The target is a bacterial response regulator: MQRIFLIEDDEAIATQIQQHFQHWGLQTTIANDFQQIMKEVRSVDPALVIIDIQLPAYDGFHWCREIRAESKIPIIFLSSRDQPMDSIMAMQLGADDYVQKPFHMDVLLSKIQALLRRTYEYTKVEKETVHQWNGIQIDYARSVLLRNHRQVELTKNEQFILKVLLEKPDEIVSRDDLMRRLWDDERFVNDNTLTVNVNRLRHKLSDIGLDDVIETKKGLGYVAVTKGNLAT

The starting binder has 78 residues and two helices: MSKEELKRAFDRVDRIARRYEGMIQQVRRDIREARRRGSGGSNRREERELEEILRFLNAEYSELARALEELAEEIRRQ

Here is the predicted structure of the unmutated complex.
Amino acid sequence: MQRIFLIEDDEAIATQIQQHFQHWGLQTTIANDFQQIMKEVRSVDPALVIIDIQLPAYDGFHWCREIRAESKIPIIFLSSRDQPMDSIMAMQLGADDYVQKPFHMDVLLSKIQALLRRTYEYTKVEKETVHQWNGIQIDYARSVLLRNHRQVELTKNEQFILKVLLEKPDEIVSRDDLMRRLWDDERFVNDNTLTVNVNRLRHKLSDIGLDDVIETKKGLGYVAVTKGNLAT
Amino acid sequence: MSKEELKRAFDRVDRIARRYEGMIQQVRRDIREARRRGSGGSNRREERELEEILRFLNAEYSELARALEELAEEIRRQ
């Protein structure tokens, strides 16, 4: 079920959207704290964000800029009818579409489904050129993990750790071997740097639904575990 | 704590850890530059001061690394 994050302070409109989208397999989370939107966006990890321009505290253009600074998640604005410059500004700030109020729920749904198809279905062609492990696509050239129309970016260190572990799947790779192969990277400040990056990798894998696939073997090292049952 | 609350906690601690990584990298660069300028008295004092800062930053980073590992383990247990 794809997750939608809805930033709308009118509870009646937000509830109507949430209830309508549930019938179409779209799990909609409504923003709760309009001063902490980025915290909620990161927590929900949505496939698409719907932003009303008129919000308490900061307007929707502010949050669009903040989201775009960190991600390429599709954004649709809800705009009022009286402000034609809002649609122009929305598109200049990197929004993918907008819908004027008042709107039909089916029009909004149609735009969301089209944007989700364009964003995530076309990424599927690129998946055929990448390494697969535990039902995910690993694109080493682009440093991304892809699963169920979600993608997460890996840093250079995170990708390198994953690559080394996947050279010997289901076998222990020692901490010393990982440190030795990272020897010349000045960003690798000490043994704690390895610990931090392994746990960042685990966190990112968990965010796309893969828990328990990087195991710590205490005193020995780490292992990338191939689960016997790949999701289909 | 719920799995989602634990993930949010991980993100908070990780944000701090990233700042410490940047500070450590910058201090290491400053130490290399101080050494390259030679063994003059003021350069040796600067080098020692930077090394003290580096020790402090590494100690804080070690605590952040431990916290991230504990949070990752708790998330896996949920």

The site centers on a target helix that presents N192, T195, V196, N199, R200, H203, S206 and D207. A loop carrying R187 and V189 lies at one end, and another carrying D211 and D212 at the other. The structures here are computed, and every effect on binding is a model's judgment of the interface, with nothing measured. Each mutant is made from the best design so far, the incumbent, and compared with it.

The first mutant is R28M/R32S/Y61R/I75K. The binder's R28 touches the target's V189 and hydrogen-bonds to its backbone, while Y61 rests against V189, N192 and V196. I75 grazes H203 and S206, and R32 has no lasting contact. Does predicted binding go up, go down or stay flat?

Down, and the model cannot place the mutant reliably. Losing a hydrogen bond and putting a charge beside the valines could both hurt, but the blame cannot be divided among four edits.

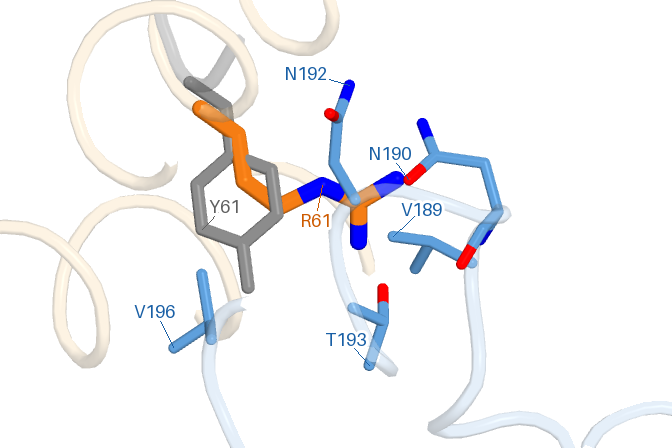
Y61R laid onto the earlier pose near V189, N192 and V196, with the old side chain gray, the new one orange and target residues blue. In every panel, a dashed line is a polar contact in that particular model; the text follows the consensus of the predictions, so the two can differ.

Is the binder predicted to bind better with Y61V alone, which puts a small, branched side chain where tyrosine meets V189, N192 and V196?

No, worse, with no dependable pose. Valine is hydrophobic but short, so it probably cannot span the surface that the ring covers.

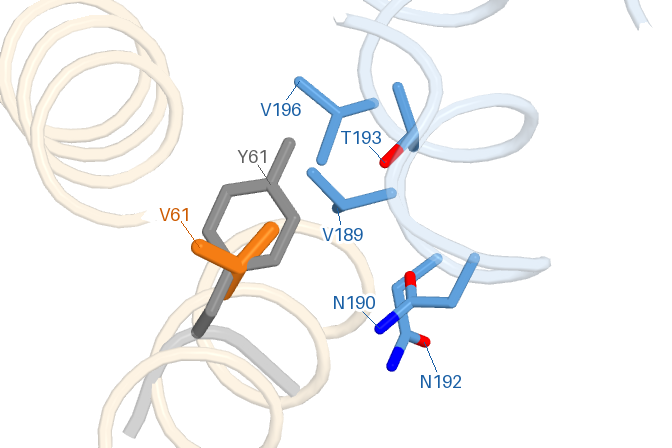
Y61V laid onto the earlier pose near the target's V189, N192 and V196.

In Q25I/A34V/E51R/E63P, only the binder's Q25 starts with a steady partner, the target's R187. In what direction, if any, would these edits move predicted binding?

Downward, and the placement becomes uncertain. Proline lacks the backbone hydrogen that a helix needs, so E63P may distort the second helix, though the other edits could contribute.

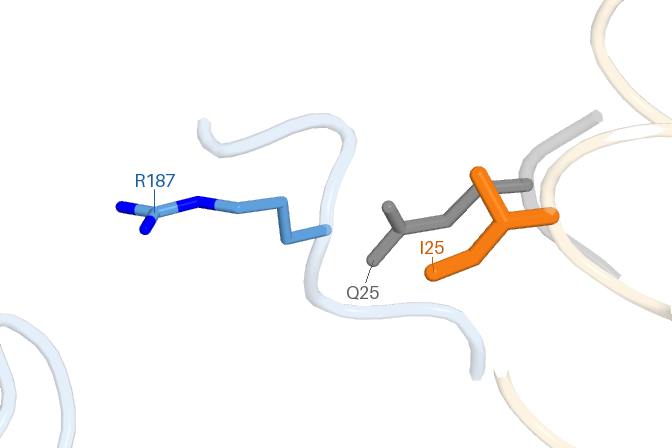
Q25I laid onto the earlier pose beside the target's R187.

Next comes F10Y/A17I/Y61V/R76P. The binder's F10 lies against N199, R200 and H203, A17 brushes R200, Y61 covers V189, N192 and V196, and R76 touches D212. Is the modelled interaction likely to be reinforced?

No, likely undermined, and no clear pose emerges. Y61V is already unfavorable by itself, so this mutant says little about the other three edits.

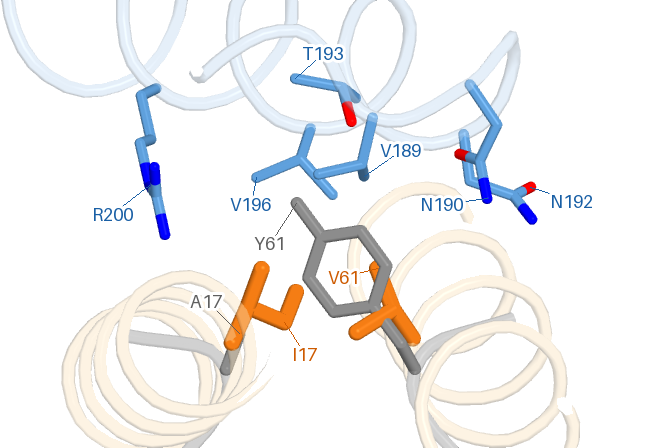
Y61V and A17I laid onto the earlier pose near the target's V189, N192, V196 and R200.

A72, on the binder's second helix, touches only the target's N199. Can you say whether the binder is expected to attach better after A72M?

Yes, it is predicted to attach far better. Methionine keeps the contact with N199 and also reaches R202 and H203. Its long, flexible side chain probably fills space that alanine leaves empty: even polar residues offer carbon surfaces to lean on. This mutant becomes the incumbent.

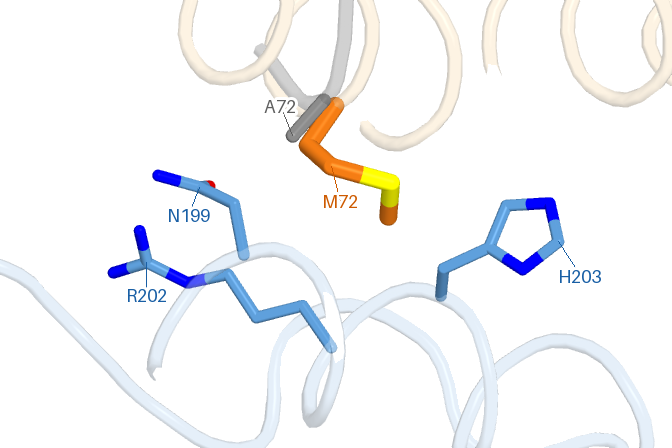
A72M with the target's N199, R202 and H203.

Now take K7D/F10W/R18Q/M72A. The binder's K7 touches H203, hydrogen-bonds to S206 and forms a salt bridge with D207. F10 meets N199, R200 and H203, R18 lies against the similarly charged R200, and M72 reaches N199, R202 and H203. Is predicted binding up, down or flat?

Far down, without a trustworthy pose. Undoing A72M probably costs a good deal, and K7D would set one acid against another at D207. The separate effects remain unknown.

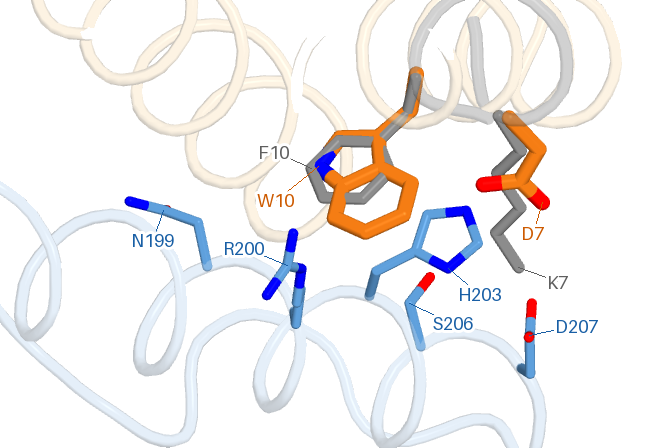
F10W and K7D laid onto the earlier pose near the target's N199, R200, H203, S206 and D207.

Does the model expect better binding with F10M, which replaces the ring lying against the target's N199, R200 and H203?

No, far worse, and it cannot settle on a placement. Methionine preserves hydrophobicity, so the loss suggests that shape matters, with phenylalanine's flat, rigid face fitting these side chains more closely.

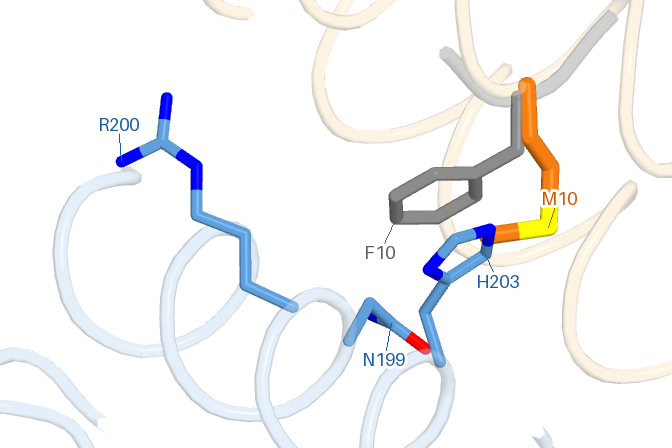
F10M laid onto the earlier pose near the target's N199, R200 and H203.

A59 sits on the binder's second helix with no steady target partner. Which way, if at all, would A59S move predicted binding?

It stays about where it is. Serine finds no partner either, and a small change off the contact surface seems to matter little. The incumbent keeps its alanine.

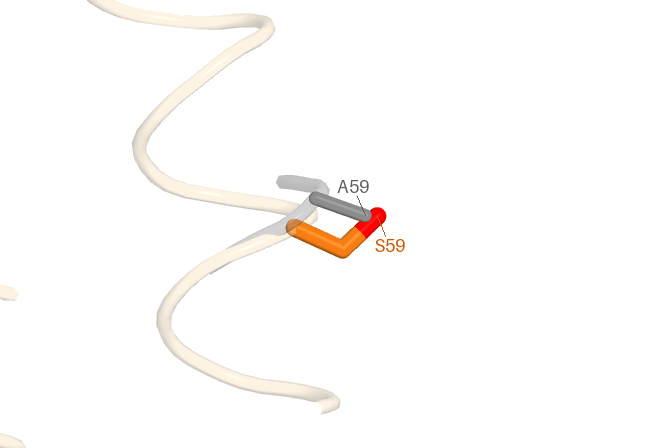
A59S, with no target residue close enough to be drawn.

The binder's D14 rests against the target's R200 and forms a salt bridge with it. Is the computed interaction likely to be reinforced by D14L?

No, likely badly undermined, with the pose left in doubt. Leucine has a similar shape but no charge. It probably leaves R200 poorly compensated while the binder's positive R18 is still close by.

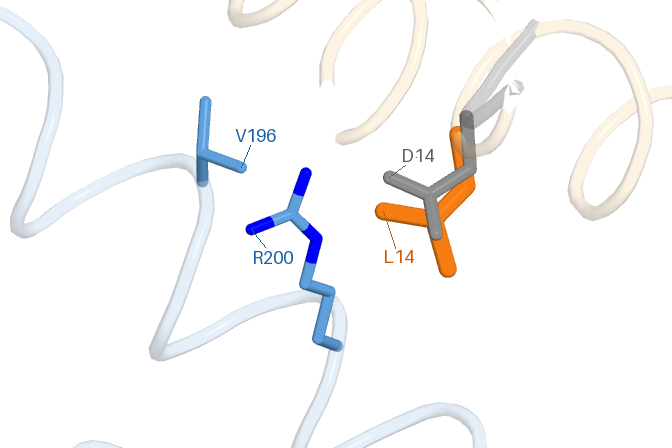
D14L laid onto the earlier pose near the target's V196 and R200.

On the binder's second helix, E69 lies against the target's T195 and N199. Would you expect the binder to attach better after E69F?

No, it is predicted to attach far less well, and its position is uncertain. A bulky, nonpolar ring may be a poor match for these polar neighbors.

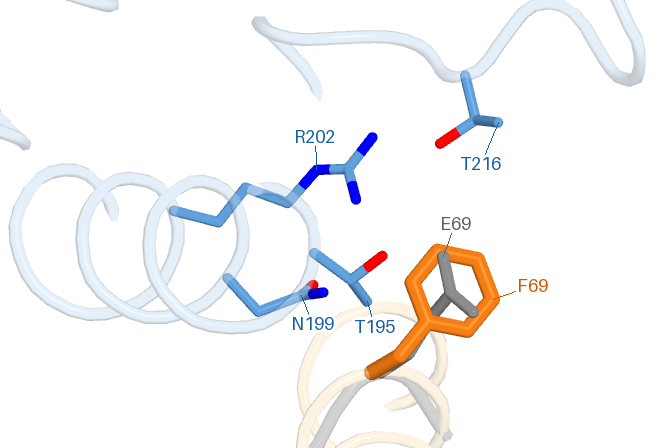
E69F laid onto the earlier pose near the target's T195, N199, R202 and T216.

E69R puts a long, positive side chain in place of that same glutamate beside T195 and N199. Does predicted binding rise, fall or hold?

It falls steeply, again with no reliable pose. Being polar is evidently not enough. Arginine may be too long, or may be repelled by the target's nearby R202.

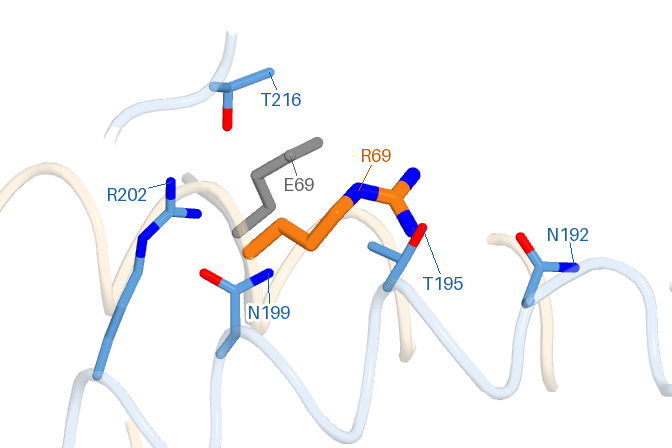
E69R laid onto the earlier pose near the target's N192, T195, N199, R202 and T216.

The binder's E21 forms a salt bridge with the target's R200. Is binding predicted to be better with E21D, which is one carbon shorter?

No, worse. Aspartate makes no steady contact, and the hydrogen bond from the binder's N58 to the target's N190 also disappears. The charge is unchanged, so reach is the likely problem.

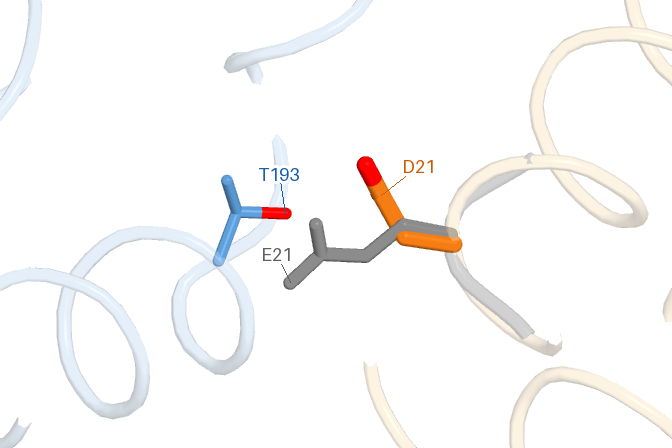
E21D, with the old binder laid onto the new pose and the target's T193 drawn.

In what direction, if any, would predicted binding move with E69L, a medium-sized hydrophobic replacement for the glutamate against T195 and N199?

Sharply downward, with no convincing placement. Aromatic, positive and aliphatic replacements all lose here, and all remove a negative charge. That charge may suit the surroundings of R202, although E69 shows no salt bridge and its contacts do not fully explain the sensitivity.

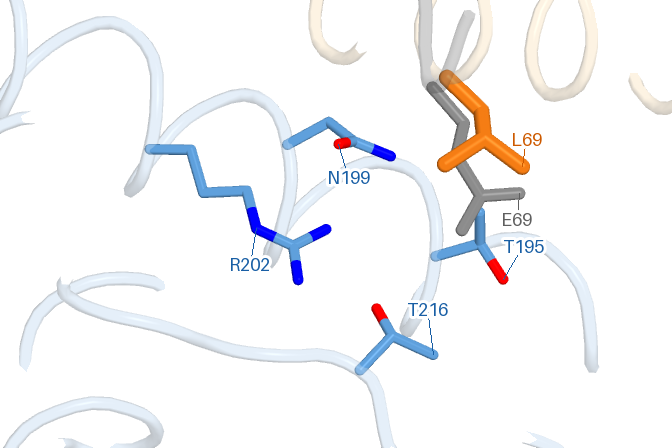
E69L with the target's T195, N199, R202 and T216.

Near the end of the binder's second helix, R76 touches the target's D212. Is the modelled interaction likely to be reinforced by R76E?

Yes, likely reinforced. The pose shifts, and glutamate forms a salt bridge with R202, touches D211 and D212, and hydrogen-bonds to the backbone of D212. These gains appear to outweigh the repulsion from the two aspartates. The new incumbent carries A72M/R76E.

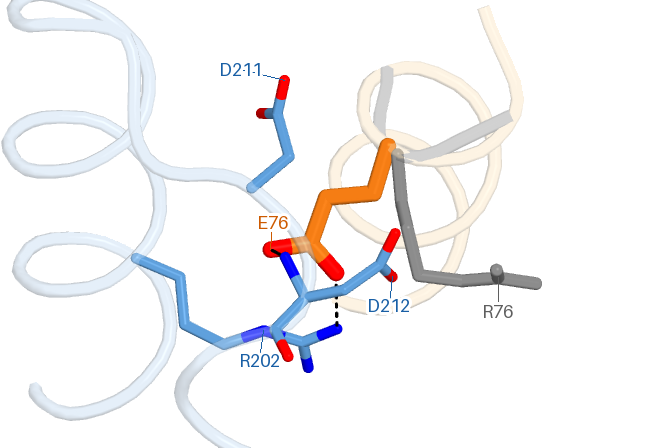
R76E with the target's R202, D211 and D212, the old binder laid onto the new pose.

Consider G22F/R36Y/N58L/L68F. The binder's G22 and R36 just skim the target's S87 and P102, respectively. N58 hydrogen-bonds to N190, and L68 sits against V196. Can you say whether the binder is expected to attach better?

No, it is predicted to attach less well. F22 and Y36 find no steady partners, and L58 only grazes V189 and N190. F68 touches V196 and N199, while E69 loses its contact with N199. The missing hydrogen bond and crowding by the new ring are plausible causes, but neither is tested alone.

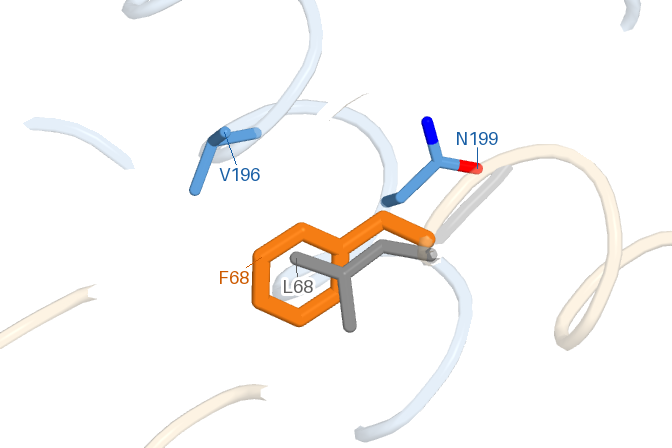
L68F with the target's V196 and N199.

In D11T/Q25M/E33R/S62N, the binder's Q25 starts against the target's Y98, where it lies in the incumbent. D11, E33 and S62 make only glancing contact with H203, P102 and N192, respectively. Is predicted binding up, down or flat?

Up. M25 settles against M91, E186, R187 and V189, and N62 hydrogen-bonds to N190 and N192. T11 still only grazes H203, and R33 has no steady partner. Elsewhere, the binder's K7 gains a backbone hydrogen bond with H203, R28 bonds to the backbone of V189, and R29 forms a salt bridge with E186. M25 and N62 look like the main contributors, but the credit belongs to the group, and all four edits are kept.

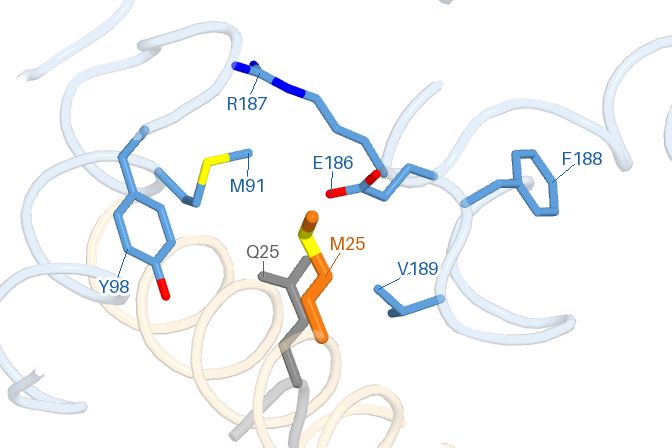
Q25M with the target's M91, Y98, E186, R187, F188 and V189.

The best design overall therefore carries D11T/Q25M/E33R/S62N/A72M/R76E. Its interface is modelled with confidence, and it is predicted to bind far better than the starting binder.

Its sequence is: MSKEELKRAFTRVDRIARRYEGMIMQVRRDIRRARRRGSGGSNRREERELEEILRFLNAEYNELARALEELMEEIERQ

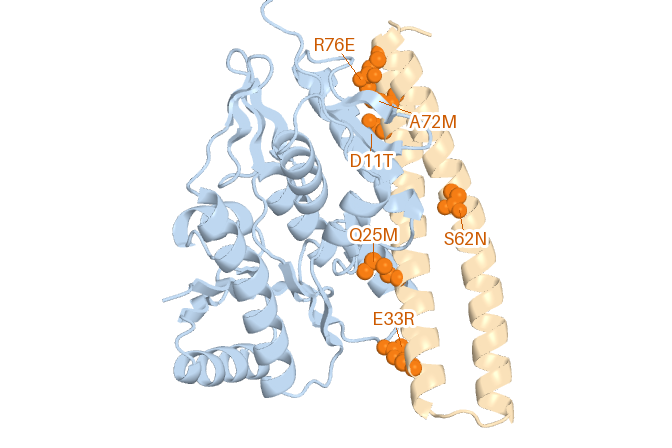
The whole final complex, with the target pale blue, the binder pale orange and side chains that differ from the start as orange spheres.

What does this target want from a binder? The predictions favor close-fitting side chains along its central helix: phenylalanine at binder position 10 against N199, R200 and H203, methionine at 72 reaching R202 and H203, and tyrosine at 61 across V189 and V196. They also favor acids, with D14 and the longer E21 pairing with the target's R200, E76 pairing with R202, and E69 staying beside T195 and N199.

With less certainty, since these positions change only in groups, the predictions favor lysine at 7 facing D207, methionine at 25 near M91 and V189, and asparagines at 58 and 62 bonding to N190. They argue against shortening the side chains at 21, 61 or 72, trading the ring at 10 for methionine, or removing the acid at 14 or 69. Proline within a helix is also suspect, though it is never tried alone.